The target was a GLPGLI family protein from Reichenbachiella.

Target sequence: MKIRVLSFFLLLSISAHAQIDTIVKIEFQSLSRGYYEHISITEDSLVVRKNENRSAEESVNKRALSKKEWKSLLKEFNHVNLESLPVLESPTMKRAYDGARHSSLKVYSTKSFYEHLFDDDNPHTKLQPVMKCIRSIAN

Starting nanobody (VHH), numbered sequentially along the chain: QVQLVESGGGLVQPGGRLRLSCAASGFTSPINMTQWYRQSPGTERELVAAIFSPRDATDYGDSVKGRFTISRDNAKTTVYLEMNSLKPEDTATYYCSAYSAGRLYWGRGTQVTVSS

In silico complex, binder last:
Amino acid sequence: MKIRVLSFFLLLSISAHAQIDTIVKIEFQSLSRGYYEHISITEDSLVVRKNENRSAEESVNKRALSKKEWKSLLKEFNHVNLESLPVLESPTMKRAYDGARHSSLKVYSTKSFYEHLFDDDNPHTKLQPVMKCIRSIAN
Amino acid sequence: QVQLVESGGGLVQPGGRLRLSCAASGFTSPINMTQWYRQSPGTERELVAAIFSPRDATDYGDSVKGRFTISRDNAKTTVYLEMNSLKPEDTATYYCSAYSAGRLYWGRGTQVTVSS
Repeated sequence: MKIRVLSFFLLLSISAHAQIDTIVKIEFQSLSRGYYEHISITEDSLVVRKNENRSAEESVNKRALSKKEWKSLLKEFNHVNLESLPVLESPTMKRAYDGARHSSLKVYSTKSFYEHLFDDDNPHTKLQPVMKCIRSIAN
Repeated sequence: QVQLVESGGGLVQPGGRLRLSCAASGFTSPINMTQWYRQSPGTERELVAAIFSPRDATDYGDSVKGRFTISRDNAKTTVYLEMNSLKPEDTATYYCSAYSAGRLYWGRGTQVTVSS
């Protein structure tokens, strides 16, 4: 009896440590002087917040996300190491001197949070399919 | 409670200088962008300057470029607008705003008057 209880606790402990890192939320954010866009995507929902003239109220569009849309978005991460996002090189640095938008792709997982910074809609090549999918879903 | 509080406005002669401050408190998420804008009665609101996290890159409106400088303190809690070579046309209420966690927050404004 005591040995079975100990084995059960060890299995639960091992199982908890081996839990797979699963994407739960994806956010795209793009900012420039007088402009912001924020796209938040979960398994169940899409929220787009946008303001192009801060004197006007932001526009907010909310809808349910289909399971097909969520699966399609996650498929674009199949060849992406989430831990690499912060160190992926942005293709351009125009935001530093040329007025390009300051963009980020944020990926929330069961284990952590990862962020890639880039110009406009132009992330690292590995994330271009992700960005295209986000724009197709949020269109 | 999230707050943005502007200070440093006042009356100044043409050619003078002022330093505006925007103090942020109560934010639980990083501030990604802080902006200064201004508005005079009967005019449209004008975007003056912006500063972006994490590298503190800056952007300026054409009317103030070369005269105004936006900056952030080392603790990242206060953003400044250094205003040099002030002109009567710079007379306005100056507002800061901050973008954090998908939302834009606004200060109450501080008055700058440039007059002899």

All structures and binding outcomes described here were predicted by computation, and none was measured in an assay.

## Mutant 1: Phe52 to Leu

The binder's Phe52, in CDR2, lay against the target's strand residues Leu31, Ser32 and His102. With Leu in its place, predicted affinity declined from that of the parent sequence, here the starting design. The mutant could not be placed reliably on the target. Leucine is also hydrophobic, but may have been too small to cover the same surface as a flat ring.

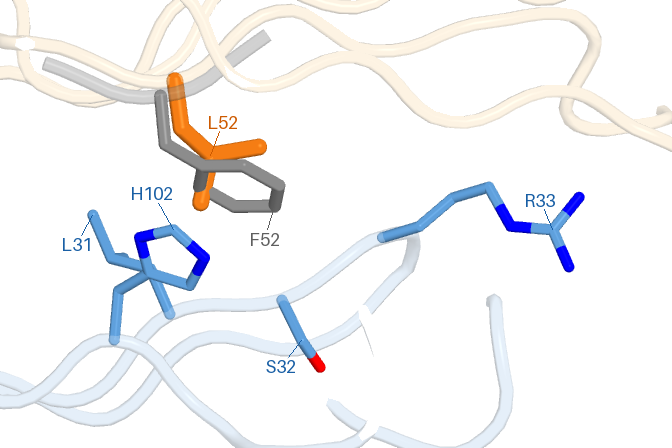
Phe52 to Leu beside target Leu31, Ser32, Arg33 and His102, with the old side chain gray, the new one orange and target residues blue. Each close-up shows one of several predicted models, with close polar atoms joined by dashes; the text goes by what most predictions agree on, which may be fewer bonds.

## Mutant 2: Asn32 to Thr

In CDR1, the binder's Asn32 formed a hydrogen bond with target Gln29. Set against the parent sequence, the Thr mutant came out behind in computed affinity. Its position on the target was uncertain. Threonine can form hydrogen bonds, but its hydroxyl sits closer to the backbone and perhaps could not reach Gln29.

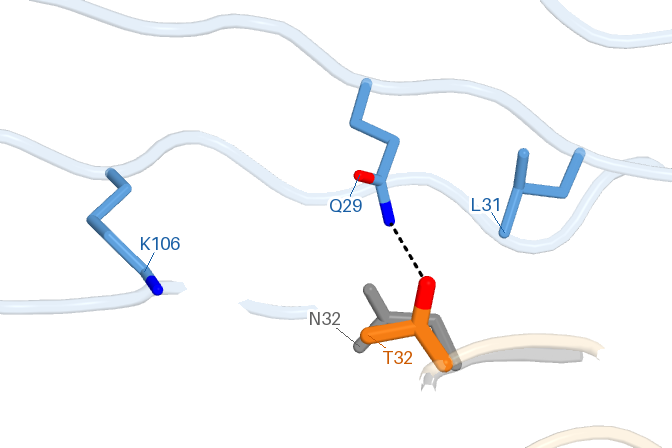
Asn32 to Thr, with target Gln29, Leu31 and Lys106.

## Mutant 3: Gly102 to Leu

The binder's Gly102, in CDR3, only grazed target His38, Arg49 and Glu58. With Leu there, the binder was expected to bind less tightly. No dependable model of the complex emerged. Glycine allows backbone shapes that other residues resist, so the loop may have needed that freedom, or simply lacked room.

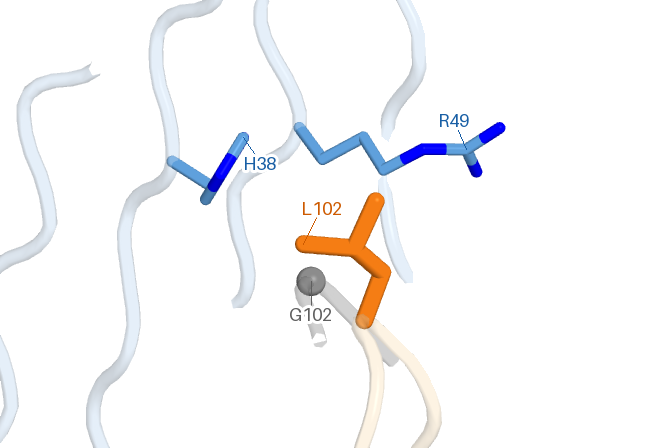
Gly102 to Leu, with target His38 and Arg49.

## Mutant 4: Pro54 to Val

Pro54, in the binder's CDR2, rested on target Leu117. In silico, the Val mutant's affinity fell relative to the parent sequence. Its contacts could not be assigned with confidence. Valine possibly gave up proline's rigidity without adding enough reach to gain anything in return.

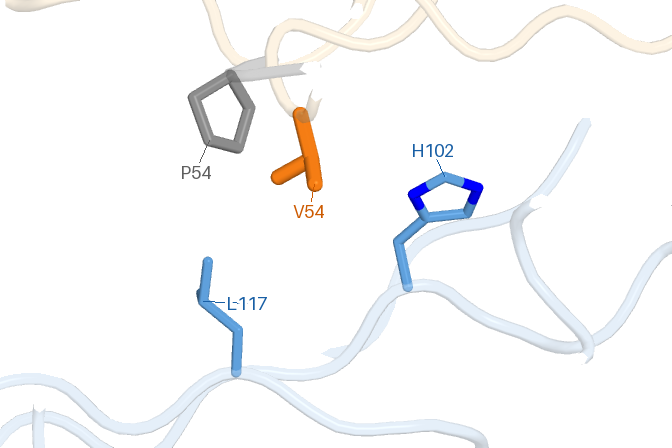
Pro54 to Val, with target His102 and Leu117.

## Mutant 5: Phe52 to Tyr

This mutation added a hydroxyl to the binder's ring that met target Leu31, Ser32 and His102. Carrying Tyr52, the binder was predicted to attach less firmly. The modelled arrangement was unreliable. Since Leu had also fared worse, the site seemed to want a ring with no extra bulk or polarity at its tip.

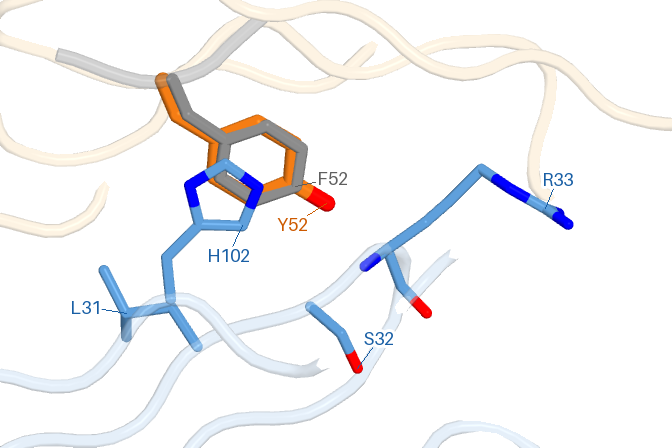
Phe52 to Tyr, with target Leu31, Ser32, Arg33 and His102.

## Mutant 6: Arg55 to Lys and Tyr99 to Met

The binder's Arg55, in CDR2, sat near the similarly charged target Arg95, while its Tyr99, in CDR3, lay across target Gln29, Leu31 and Tyr36. Together, the mutations seemed to diminish predicted affinity. No clear binding geometry was found. Lysine kept the positive charge and methionine removed a broad aromatic face, but their effects could not be separated.

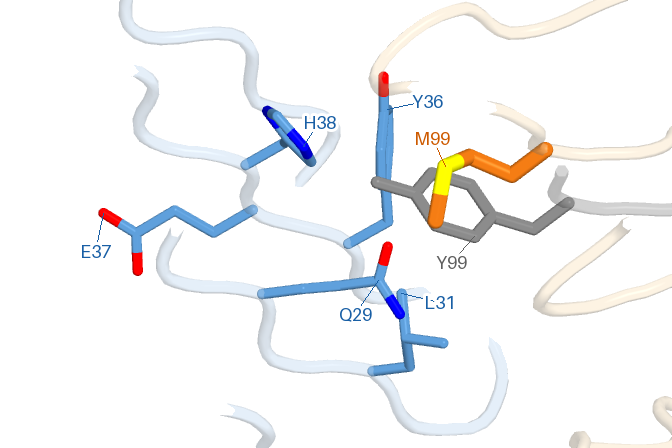
Tyr99 to Met, with target Gln29, Leu31, Tyr36, Glu37 and His38.

## Mutant 7: Gln35 to Leu

Gln35, in the binder's CDR1, made a hydrogen bond to the backbone of Gly34 in a target loop. The prediction for Leu was a decline in affinity from the parent sequence. Where the mutant sat was left in doubt. A leucine side chain cannot form hydrogen bonds, so it probably left that backbone group without a partner.

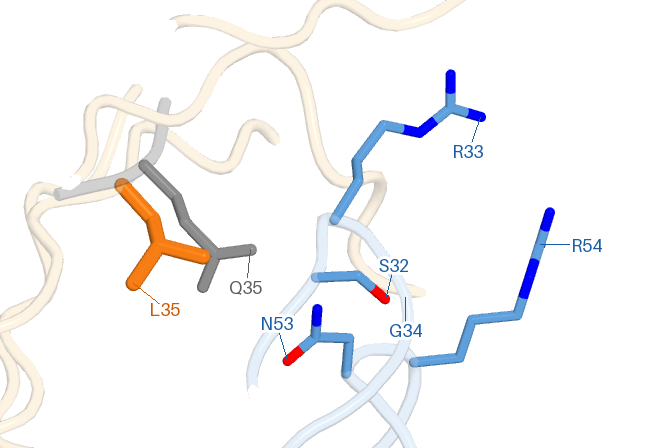
Gln35 to Leu, with target Ser32, Arg33, Gly34, Asn53 and Arg54.

## Mutant 8: Ala50 to Leu

The binder's Ala50, in CDR2, touched target Arg33, a loop residue also contacted by binder Leu47 and Asp59. The Leu mutant trailed the parent sequence in modelled affinity. It yielded no trustworthy complex. With several binder residues gathered around the arginine, there was likely little space for more than a methyl group.

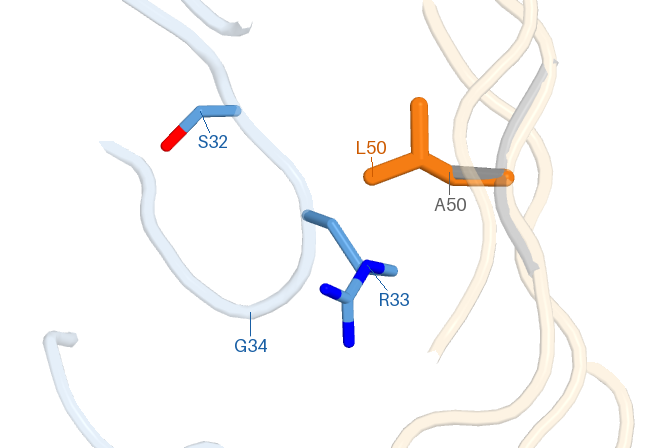
Ala50 to Leu, overlaid on the parent sequence's pose, with target Ser32, Arg33 and Gly34.

## Mutant 9: Ala50 to Glu

Here the same alanine, next to target Arg33, was exchanged for an acidic residue. With Glu50, the binder was expected to hold the target less tightly. Its placement was doubtful, so no new salt bridge could be established. Binder Asp59 already paired with Arg33, and glutamate, like leucine, may have been too large despite its complementary charge.

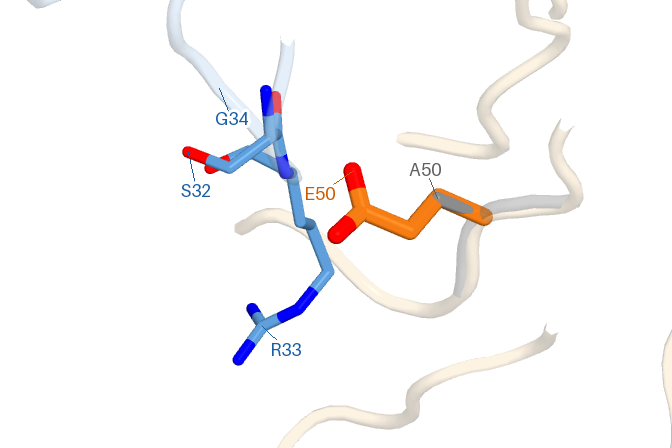
Ala50 to Glu, superimposed on the parent sequence's pose, with target Ser32, Arg33 and Gly34.

## Mutant 10: Phe52 to Asp

A small carboxylate replaced the binder's ring beside target Leu31, Ser32 and His102. In silico, affinity dropped below that of the parent sequence. The complex could not be modelled convincingly. Aspartate offers little nonpolar surface and is costly to shield from water. As with Leu and Tyr, the result suggested a site closely matched to phenylalanine.

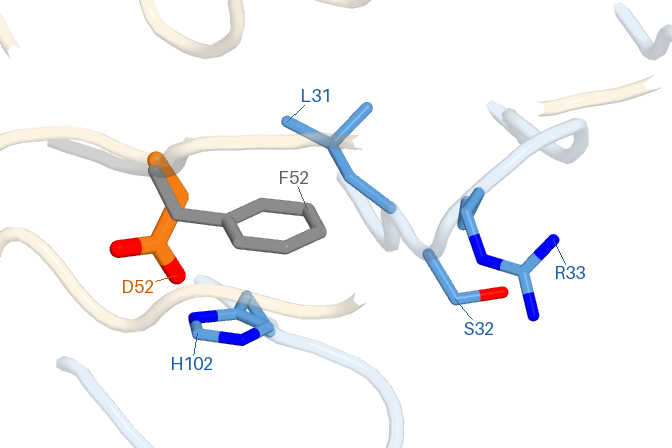
Phe52 to Asp, laid onto the parent sequence's pose, with target Leu31, Ser32, Arg33 and His102.

## Mutant 11: Ala50 to Pro and Gly102 to Glu

The binder's Ala50 leaned on target Arg33, and its Gly102 brushed target His38, Arg49 and Glu58. Carrying both mutations, the binder was predicted to attach less firmly. Its orientation remained unresolved. Proline removes a backbone hydrogen-bond donor, while glutamate adds bulk and charge where there had been no side chain. Either could have been responsible.

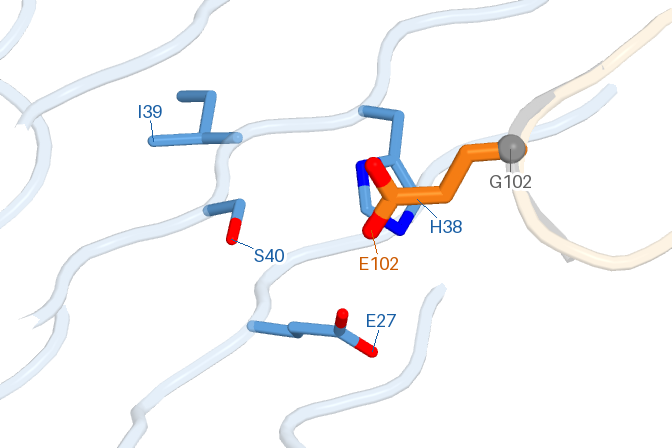
Gly102 to Glu, overlaid on the parent sequence's pose, with target Glu27, His38, Ile39 and Ser40.

## Mutant 12: Arg103 to Glu

In CDR3, the binder's Arg103 lay close to target Arg49, putting two positive charges together. Reversing the binder's charge seemed to weaken computed affinity. No reliable pose resulted. On charge alone glutamate should have helped, and the contacts did not explain the outcome.

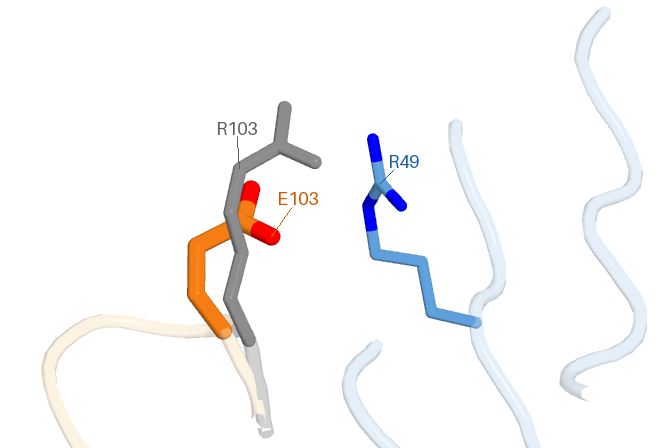
Arg103 to Glu, with target Arg49.

## Mutant 13: Phe52 to Tyr and Tyr99 to Thr

Both of these binder rings touched target Leu31, with Phe52 also meeting Ser32 and His102, and Tyr99 meeting Gln29 and Tyr36. The affinity prediction showed a decline from the parent sequence. The mutant had no well-defined position. Tyr52 had already been unfavorable alone, so any further cost of shrinking residue 99 was unknown.

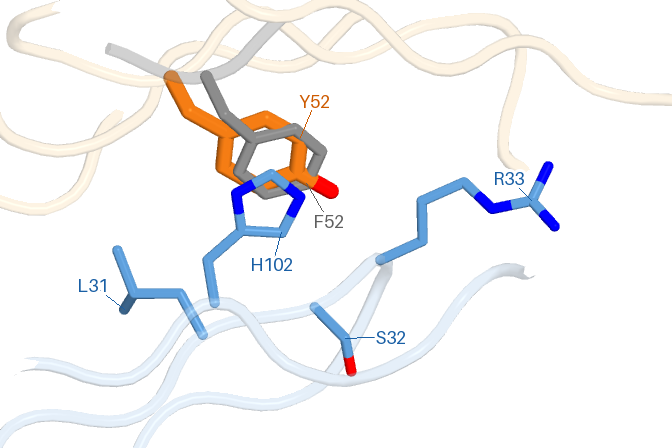
Phe52 to Tyr, with target Leu31, Ser32, Arg33 and His102.

## Mutant 14: Leu104 to Met

The binder's Leu104, in CDR3, rested against Tyr36 on a target strand. The Met mutant came out ahead in predicted affinity and became the new parent sequence.

Met104 kept the Tyr36 contact. Elsewhere, the binder's framework Tyr60 gained a backbone hydrogen bond with target Arg33, and binder Arg103 no longer lay close to target Arg49. The flexible, unbranched methionine may have let the whole nanobody settle more favorably.

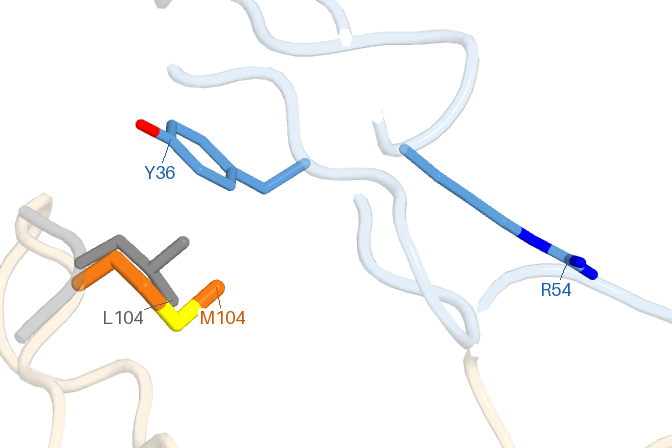
Leu104 to Met, with target Tyr36 and Arg54.

## Mutant 15: Tyr99 to Ser and Gly102 to Leu

In the Met104 parent sequence, binder Tyr99 covered target Gln29, Leu31 and Tyr36, and binder Gly102 made only marginal contact with target His38 and Arg49. With both mutations, the binder was expected to bind far less tightly. No credible complex was obtained. Leu102 had been unfavorable alone, and losing the ring at 99 plausibly added to the damage, though that mutation was not isolated.

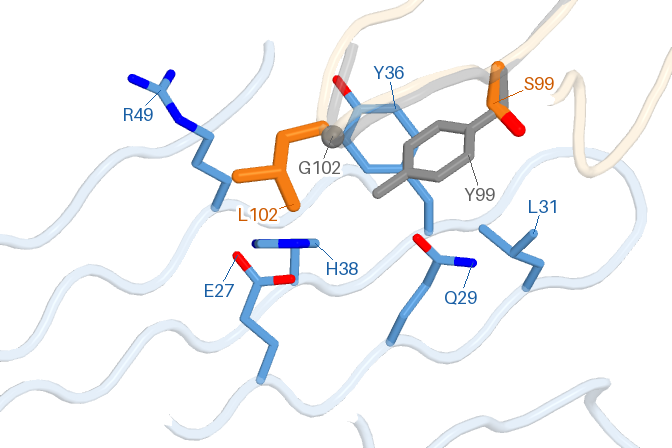
Tyr99 to Ser and Gly102 to Leu, laid onto the parent sequence's pose, with target Glu27, Gln29, Leu31, Tyr36, His38 and Arg49.

## Mutant 16: Ala57 to Thr and Asp59 to Thr

In CDR2, binder Ala57 lightly touched target Arg95, Ala96 and His102. Binder Asp59 lay against target Arg33 and formed a salt bridge with it, although it was also near the negative target Asp98. In silico, affinity fell steeply relative to the parent sequence. The binding mode was uncertain. Loss of the salt bridge was a likely cause, but crowding by Thr57 could not be excluded.

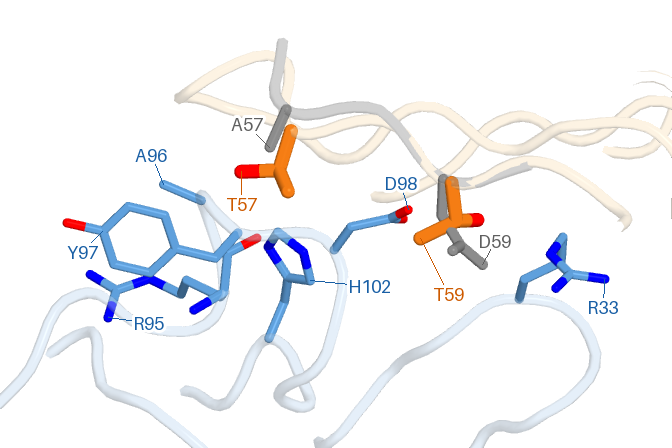
Ala57 to Thr and Asp59 to Thr, superimposed on the parent sequence's pose, with target Arg33, Arg95, Ala96, Tyr97, Asp98 and His102.

## Mutant 17: Pro54 to Phe

This mutation placed an aromatic residue where the binder's proline had touched target Leu117. Carrying Phe54, the binder was predicted to attach more firmly, and the mutation joined Met104 in the parent sequence.

The ring left Leu117 and met target Met93, His102 and the helix residue Arg95. It probably spanned a surface that neither proline nor valine could reach. The binder's framework contacts also changed: Glu44 gained a salt bridge with target Arg54, Arg45 met target Ala56, and Leu47 traded target Arg54 for Asn53.

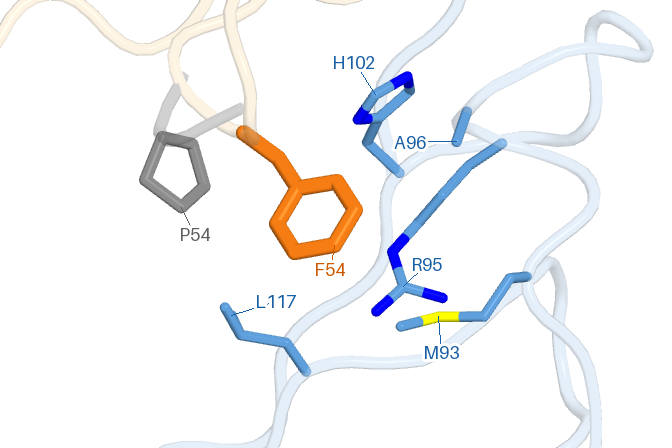
Pro54 to Phe, with target Met93, Arg95, Ala96, His102 and Leu117.

## Mutant 18: Asn32 to Asp and Tyr99 to Phe

In the current parent sequence, binder Asn32 only skimmed target Gln29 and Leu31, while binder Tyr99 still lay on Gln29, Leu31 and Tyr36. The two mutations seemed to enhance predicted affinity, and both were kept.

Asp32 formed a hydrogen bond with Gln29, Phe99 retained all three of the ring's partners, and binder Arg103 came to rest against target Arg49. Unlike threonine, aspartate has asparagine's shape and reach, which may have suited Gln29. The tyrosine hydroxyl appeared dispensable, but neither mutation could be credited alone.

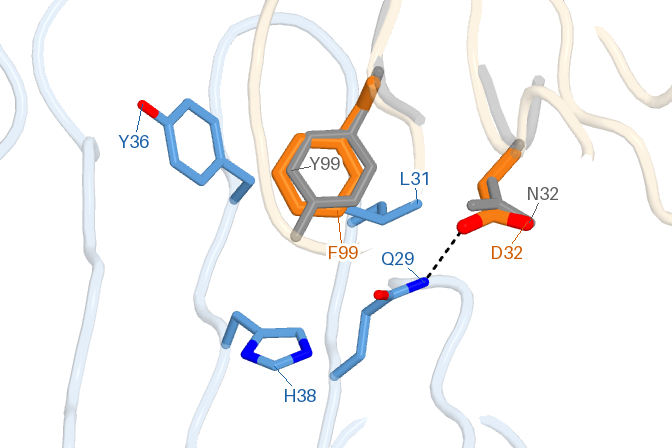
Asn32 to Asp and Tyr99 to Phe, with target Gln29, Leu31, Tyr36 and His38.

## The resulting design and the target's preferences

The best design carried Asn32 to Asp, Pro54 to Phe, Tyr99 to Phe and Leu104 to Met. Its predicted binding was far better than that of the starting nanobody, and its interface was modelled with confidence.

Final sequence: QVQLVESGGGLVQPGGRLRLSCAASGFTSPIDMTQWYRQSPGTERELVAAIFSFRDATDYGDSVKGRFTISRDNAKTTVYLEMNSLKPEDTATYYCSAFSAGRMYWGRGTQVTVSS

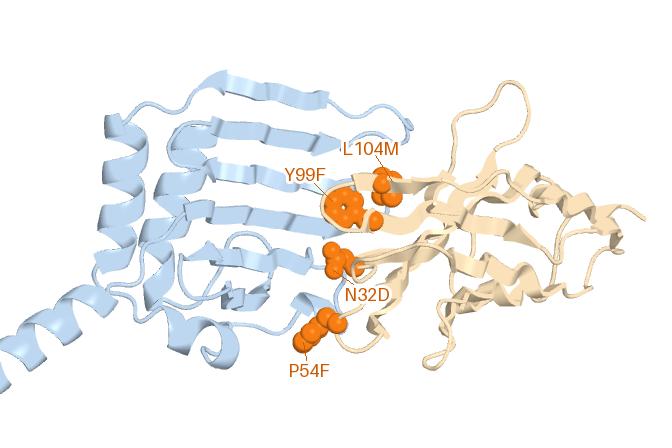
The whole final complex, with the target pale blue, the binder pale orange and the side chains that differ from the start as orange spheres.

The predictions favored aromatic rings on the target's strand surface: binder Phe52 and Phe99 on target Leu31, with Met104 on Tyr36. A further ring at binder position 54 reached target Met93, Arg95 and His102. At target Gln29, the preferred partner was a hydrogen-bonding side chain of Asp or Asn size at binder position 32.

The target's Arg33 and Gly34 loop called for polar partners and a close fit. Binder Asp59 supplied a salt bridge, Gln35 bonded to the loop's backbone, Leu47 and Tyr60 made backbone hydrogen bonds, and Ala50 stayed small. Nearby, binder Glu44 paired with target Arg54.

The predictions disfavored enlarging binder Ala50 or Gly102, replacing Phe52 even with Tyr, and putting Leu at 35, Thr at 32 or Val at 54. Mutants lacking the ring at 99 or the acid at 59 also fared worse, though always alongside another mutation. Charge alone was a poor guide: Glu was unfavorable at both 50 and 103, and the best design still held binder Arg103 beside target Arg49.